The starting design is a 71-residue, three-helix minibinder set against a globin from Alphaproteobacteria. All structures and binding effects described here come from computation, not from measurement.

Target sequence: MVGVTQTQEQLIEQSLTHYAARHGDPYDAAFQKLYAAAPHYEGLFVLDTDEGLRRNMMRTTLEMIATYIDDAYAAENLVTGARLVHLTYEITDDFDLFFQITRDVIAEGCADIWSDAHAAAWNTMLKDFEKARV

Starting binder sequence: RRSLLYLFFGMTYDELIDYKRDQEDEAAEQLDELEAAGLRDSIAYKHAFFAANWLRGSARVLEVLEERDEQ

The two are predicted to dock like this:
Amino acid sequence: MVGVTQTQEQLIEQSLTHYAARHGDPYDAAFQKLYAAAPHYEGLFVLDTDEGLRRNMMRTTLEMIATYIDDAYAAENLVTGARLVHLTYEITDDFDLFFQITRDVIAEGCADIWSDAHAAAWNTMLKDFEKARV
Amino acid sequence: RRSLLYLFFGMTYDELIDYKRDQEDEAAEQLDELEAAGLRDSIAYKHAFFAANWLRGSARVLEVLEERDEQ
């Protein structure tokens, strides 16, 4: 392991696998960060009493990231479609924020192994997602 | 373990695909109701339309990934 160059996909998969093994899913941490960064979201979720919408946001985000590891083109198409769904809510400026929050949550939970290479791998993926639009 | 999705959610590819198919059916029912109410130009209709398309596409991606894993 020491001295072996890992690919972007390997670094993202390693961080997700590491996080899942130690922390489970990132749901609670992600929404705590979202509310700190954009407090108006607490008001938007007052009718989400069973947390179904929020858990679906976390699931779909993780699904698109997991898809990117196996098929970046498929993942980018899913992101493009997800942007269209969110456009109907007029929350386009904040769409990329949740991917950034997810990156930060994973990085913090993987602090013991997190490197500049991990950050670069995640940032490249997030830039690909930021470009994925109609 | 078959995928990262199992690690996070404890769901197999088949369970996720079924979930998405059920959600797509619910969105399709909403589209029918909104159309019958004359609301094809509404925000609710547009949301359900794009959500149904996303669910169908997402389930299709999972089917392809499942097939690759079984090869």
């Amino acid at each position: 392991m020491v001295g072996v160059t890992q690919t972007q996909e390997q670094l993202i998969e390693q961080s997700l696998t590491h996080y899942a093994a130690r922390h489970g899913d990132p749901y609670d941490a992600a929404f705590q960060k979202l509310y700190a960064a954009a407090p108006h979201y607490e008001g938007l979720f007052v009718l989400d009493t069973d947390e179904g919408l929020r858990r679906n946001m976390m699931r779909t985000t993780l699904e698109m990231i997991a898809t990117y590891i196996d098929d970046a083109y498929a993942a980018e198409n899913l992101v493009t479609g997800a942007r269209l769904v969110h456009l109907t809510y007029e929350i386009t400026d904040d769409f990329d924020l949740f991917f950034q929050i997810t990156r930060d949550v994973i990085a913090e939970g993987c602090a013991d192994i997190w490197s500049d290479a991990h950050a670069a791998a995640w940032n490249t993926m997030l830039k690909d997602f930021e470009k994925a639009r109609v | 373990r078959r995928s990262l999705l199992y690690l996070f959610f404890g769901m197999t590819y088949d369970e996720l695909i079924d979930y998405k198919r059920d959600q797509e059916d619910e969105a399709a029912e909403q589209l029918d109701e909104l159309e019958a109410a004359g609301l094809r130009d509404s925000i609710a209709y547009k949301h359900a339309f794009f959500a149904a398309n996303w669910l169908r596409g997402s389930a299709r991606v999972l089917e392809v990934l499942e097939e690759r894993d079984e090869q």

Helix 1 of the binder lays L4, L5, F8 and F9 across a target patch that includes L16, A20, L62 and A66. From helix 2, K20 forms a salt bridge with target E63. Helix 3 brings H47 and F50 to the surface around target T88, settles W54 among target T60, M64, L78, G81 and A82, and ends near target D70 and D71. Each new design is made from the best so far, called the parent.

The first design carries Y19E/I43K, and predicted affinity rises. On binder helix 2, Y19 only grazes target N56 and R59, whereas E19 forms a salt bridge with R59. On helix 3, K43 trades the isoleucine's contact with target T88 for a salt bridge with E90. Complementary charges probably account for the gain, though neither substitution is tested alone. This design becomes the parent.

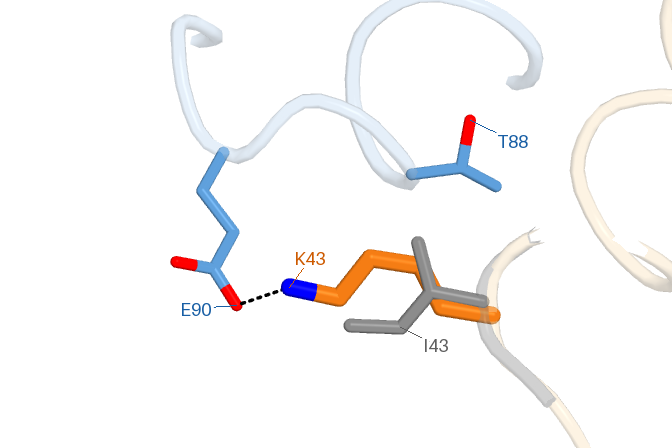
I43K beside target T88 and E90, with the old side chain in gray, the new one in orange and target residues in blue. These views use one predicted model apiece and draw its polar contacts as dashes; the text goes by what most predictions agree on, which may be fewer bonds.

W54H, on helix 3, is computed to be unfavorable. Histidine keeps the hydrogen bond to the backbone of target L78 and still meets G81 and A82, but its smaller ring no longer reaches T60 or M64. In this parent, the broader nonpolar coverage of tryptophan appears useful, and W54 stays.

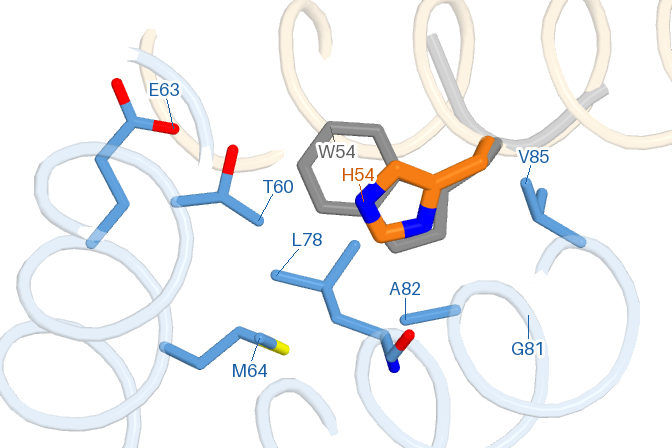
W54H among target T60, M64, L78, G81 and A82.

With L4K/L16T/A51P, predicted affinity falls sharply. Binder K4 leaves target L16 while gaining a salt bridge with D70, and binder T16 loses the leucine's faint contacts with target R59 and E63. P51 rests against target V85, but proline lacks a backbone NH and may strain helix 3 between F50 and W54. Either that strain or the lost nonpolar contact at position 4 could outweigh the new charge pair.

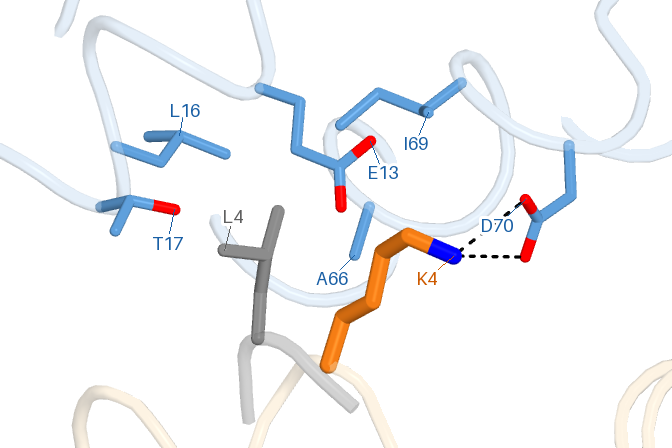
L4K with target E13, L16, A66, I69 and D70.

Predicted affinity is lower for L7G/K43P/R68K than for the parent. The salt bridges from binder position 43 to target E90 and from position 68 to target D71 both disappear, while position 7 remains marginal to the interface. Glycine and proline are also poor helix formers, so the cost may be both electrostatic and structural.

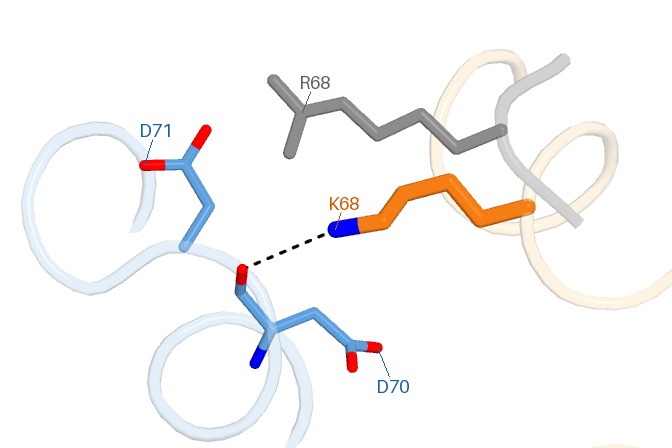
R68K near target D70 and D71.

The pair F9I/Q23Y is computed to be unfavorable. The ring of binder F9 spans target D25, R59 and L62, of which isoleucine retains only R59. On helix 2, Y23 gives up the glutamine's light touch on target N56. Reduced coverage at position 9 is the more visible change, but its effect cannot be separated from that of the tyrosine.

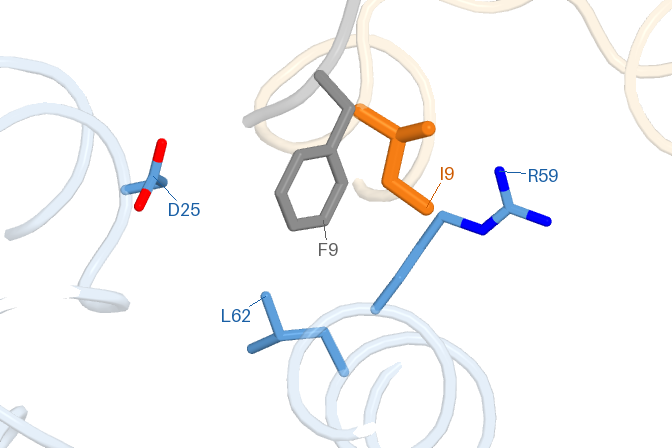
F9I with target D25, R59 and L62.

Q23H alone leaves predicted affinity about the same. Histidine makes no lasting contact with the target, so the glancing approach of glutamine to target N56 seems to contribute little here. The parent still carries only Y19E/I43K.

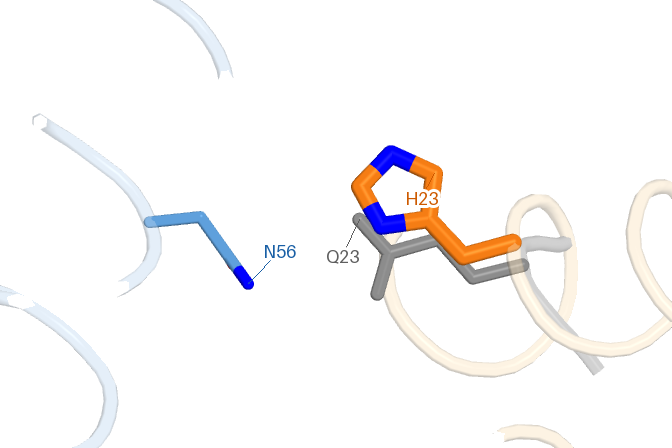
Q23H near target N56.

For F8V/L65F, predicted affinity is much lower. Binder F8 lies among target L16, A20, G24, P26 and L62, and the short valine merely brushes L16 and L62. On helix 3, F65 spreads over target T67, D70 and D71, while binder R68 loses its salt bridge with D71. An underfilled site at one end and a bulky ring at the other are both plausible causes.

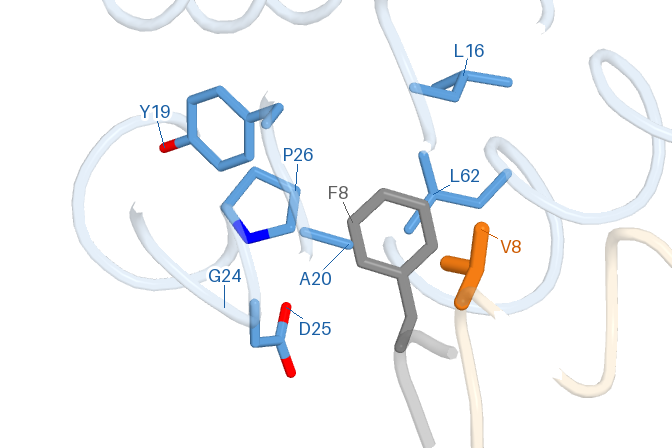
F8V among target L16, A20, G24, P26 and L62.

R1W/F8M/K20R is computed to be strongly unfavorable. Tryptophan at the binder's N-terminus meets target E63 and A66 but forfeits the arginine's salt bridges with E13 and D70. M8 holds target A20, P26 and L62 while letting go of L16 and G24. R20 preserves the bridge to target E63 and adds a hydrogen bond to N56. Binder L4, L5 and R68 also lose contacts, suggesting a wider disturbance that cannot be assigned to one substitution.

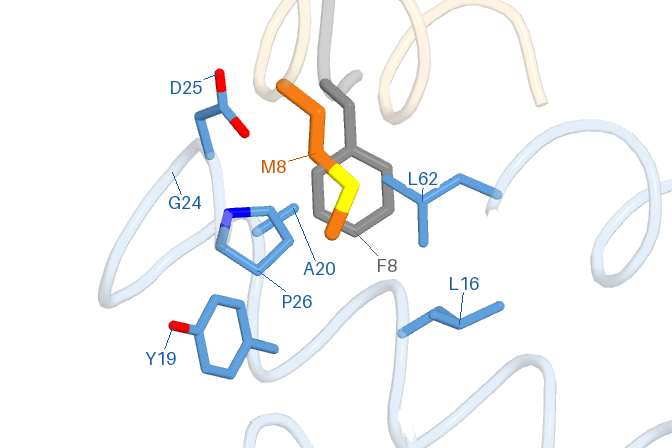
F8M among target L16, A20, G24, P26 and L62.

Predicted affinity falls with H47L. Leucine sits against target T88 and Y89 just as histidine does, but cannot form the hydrogen bond to Y89. Because this substitution comes alone, it offers fairly direct evidence that this part of helix 3 benefits from a polar group, although some helix 1 contacts shift too.

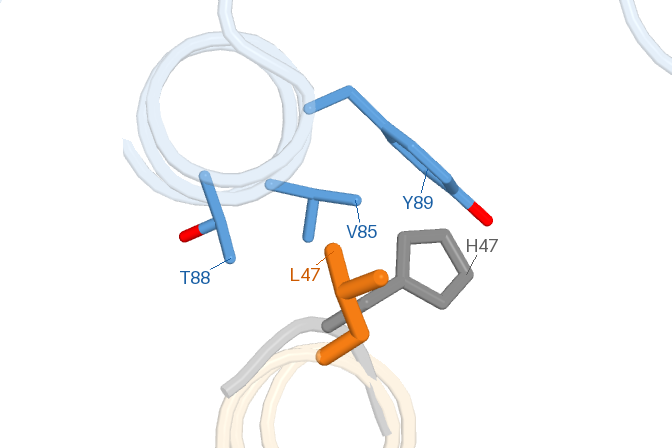
H47L beside target V85, T88 and Y89.

The design with F9H/K43Q has lower predicted affinity. H9 keeps target R59 but loses D25 and L62, and neutral Q43 only skims target T88 and Y89, with no salt bridge to E90. Both designs that remove K43 fare worse, which is consistent with a useful charge pair, though both include other substitutions.

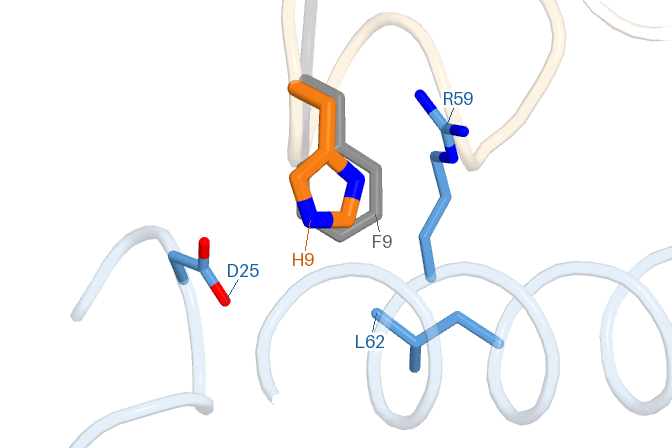
F9H with target D25, R59 and L62.

L4V/F9L is computed to be roughly neutral and is not carried forward. V4 maintains the contacts with target L16 and A66, while L9, like isoleucine and histidine before it, retains only target R59. Losing the other F9 contacts is therefore not always costly. The earlier declines may reflect the accompanying substitutions, or leucine may suit the helix better.

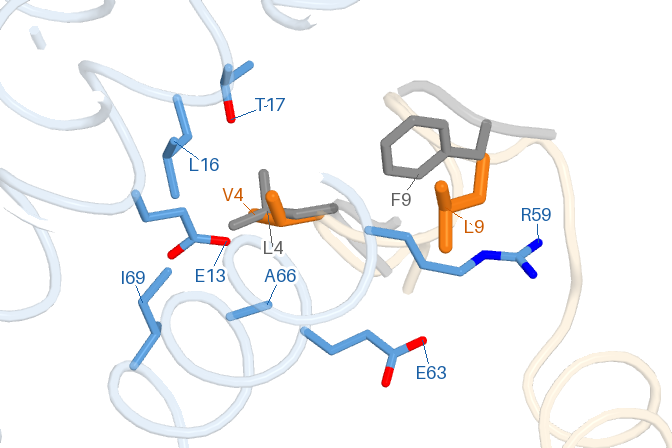
L4V/F9L with target L16, R59 and A66.

With L4I/F8L/V61A, predicted affinity rises. I4 stays on target L16 and shifts from A66 to E13. L8 covers less than phenylalanine but keeps target A20 and L62, and its backbone now hydrogen-bonds to that of target D25. A61 draws back from target A74 and L78. Elsewhere, binder F9, M11 and L62 gain contacts with target M58, R59 and E63, respectively, while W54 loses target M64 and R68 its bridge to D71. The smaller side chains may together let the binder settle differently. This design is the new parent.

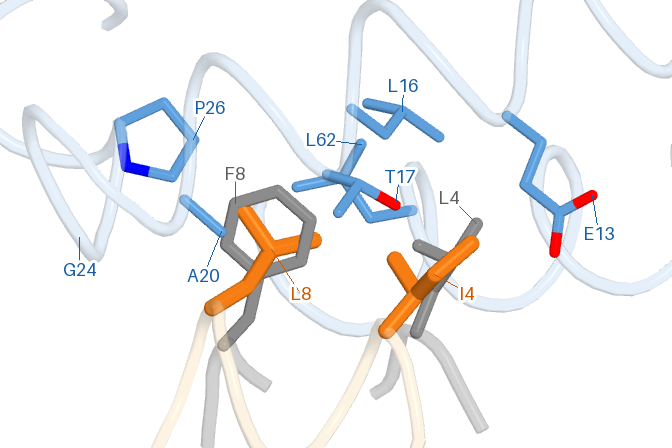
F8L and L4I with target E13, L16, A20 and L62.

Adding S58V gives higher predicted affinity. Serine on helix 3 hardly reaches target E63 and L78, whereas valine rests against E63, and nearby W54 regains target M64. Even a charged residue such as glutamate offers methylene groups for packing, and a snugger fit probably outweighs the closer approach of binder E19 to the like-charged E63. S58V joins the parent.

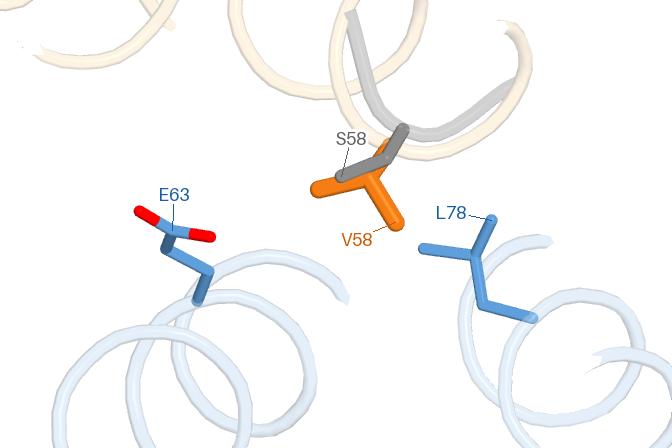
S58V beside target E63 and L78.

W54H/V64H makes little difference to predicted affinity. H54 keeps target G81, A82 and the hydrogen bond to the L78 backbone, but sheds packing with T60, M64, L78 and V85. H64 adds a hydrogen bond to target D70. From this pair alone, a gain offsetting a loss cannot be told apart from two neutral substitutions, and the parent is retained.

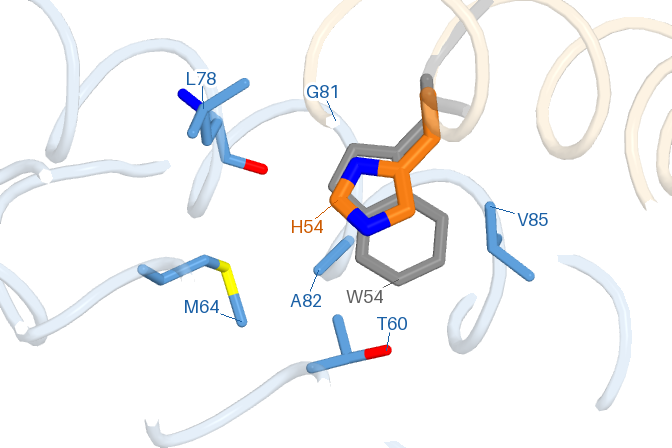
W54H with target T60, M64, L78, G81, A82 and V85.

Made by itself in this parent, W54H is computed to be about neutral. Histidine again covers less surface, but now hydrogen-bonds to the backbones of both target L78 and A82, which may compensate. The same substitution is unfavorable in the earlier parent, so its effect depends on the surrounding interface. W54 remains in place.

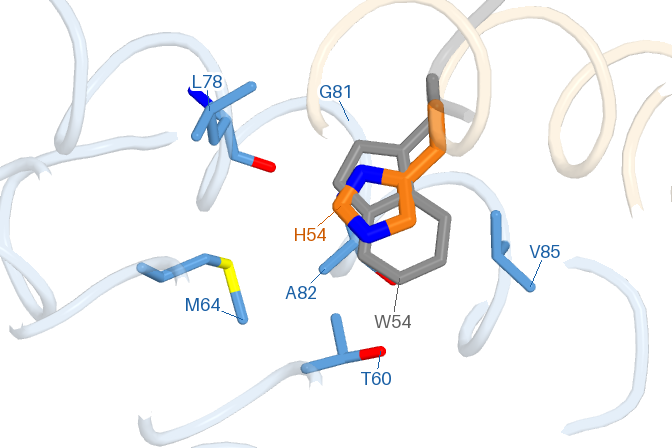
W54H near target L78, G81 and A82, with T60, M64 and V85 also drawn.

Predicted affinity holds roughly steady with D18E/L31A/F50Y. Binder positions 18 and 31, on helix 2, have no persistent contact with the target before or after. Y50 keeps an aromatic ring against target L84 and T88 while losing V85, an apparently tolerable exchange. None of these substitutions is kept.

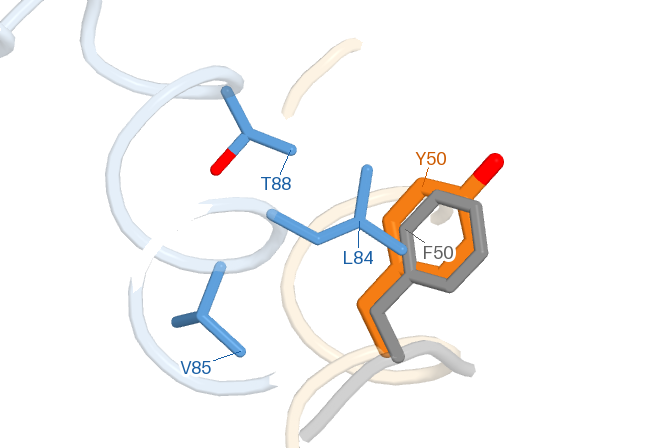
F50Y against target L84, V85 and T88.

On making L65Y, predicted affinity falls steeply. Binder L65 fits against target A66, T67 and D70, and tyrosine loses only T67, which hardly explains so large an effect. The design containing L65F also fares far worse than its parent, so a rigid aromatic ring may be too bulky at this end of helix 3.

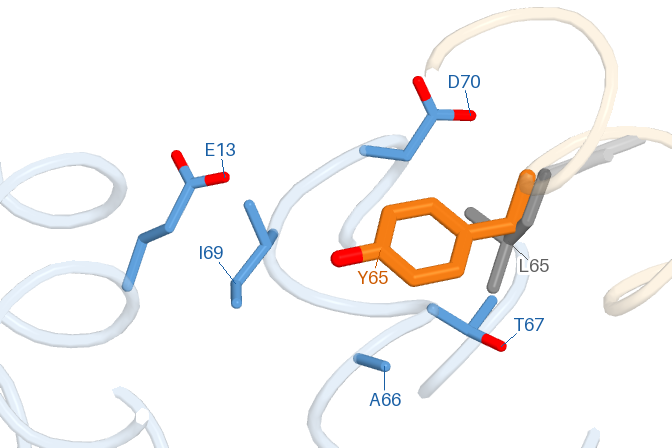
L65Y beside target A66, T67 and D70.

V64H alone leaves predicted affinity essentially unchanged. Histidine turns a slight contact with target D70 into a hydrogen bond, while neighboring L65 loses target T67. A hydrogen bond at the edge of an interface competes with water and may bring little net gain.

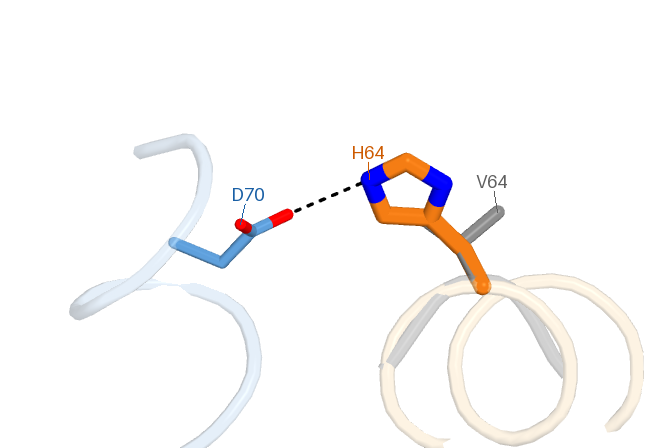
V64H near target D70.

L31A is computed to have no appreciable effect. Neither side chain engages the target, and the accompanying loss of contact between binder F50 and target V85 seems to matter little.

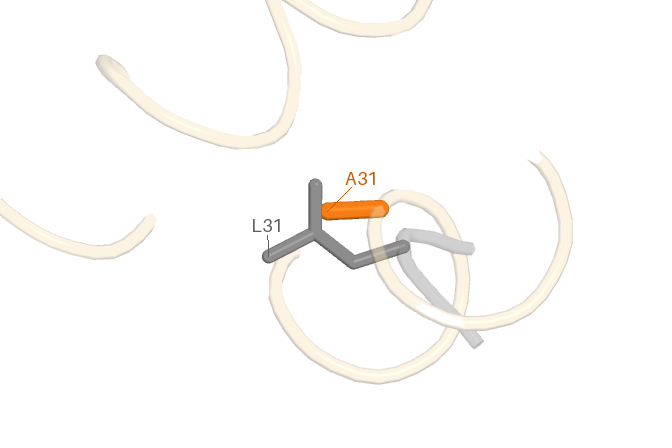
L31A, with no target residue close enough to be drawn.

The best design overall is the parent established by S58V. It carries L4I/F8L/Y19E/I43K/S58V/V61A, its predicted affinity is far higher than that of the starting design, and its interface is modelled with confidence.

Final binder sequence: RRSILYLLFGMTYDELIDEKRDQEDEAAEQLDELEAAGLRDSKAYKHAFFAANWLRGVARALEVLEERDEQ

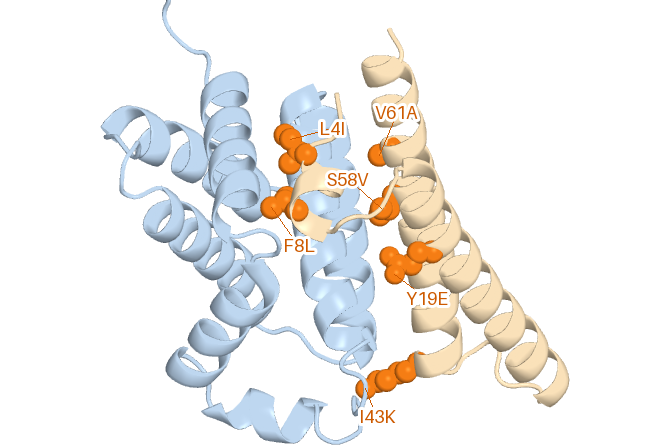
The final complex, with the target in pale blue, the binder in pale orange and side chains that differ from the start as orange spheres.

Against this globin, the predictions favor a nonpolar face on helix 1, with I4, L5, L8 and F9 covering the region around target L16, A20 and L62. Leucine serves at position 8 in combination with I4 and A61, whereas designs with valine or methionine there do poorly, albeit alongside other substitutions. Around this face, complementary charges are favored: E19 for target R59, K20 for target E63 and R68 for target D70 or D71. K43 belongs to a favorable pair of substitutions, though its bridge to target E90 is not evident in the final complex.

On helix 3, the predictions favor histidine over leucine at 47 beside target Y89, an aromatic ring at 50, valine at 58 against target E63, and leucine at 65. Position 54 suits a ring that can hydrogen-bond to the target L78 backbone, with tryptophan the more dependable choice across parents. The main things to avoid are aromatic bulk at 65 and, on the evidence of combined substitutions, proline or glycine within the helices and lysine at position 4.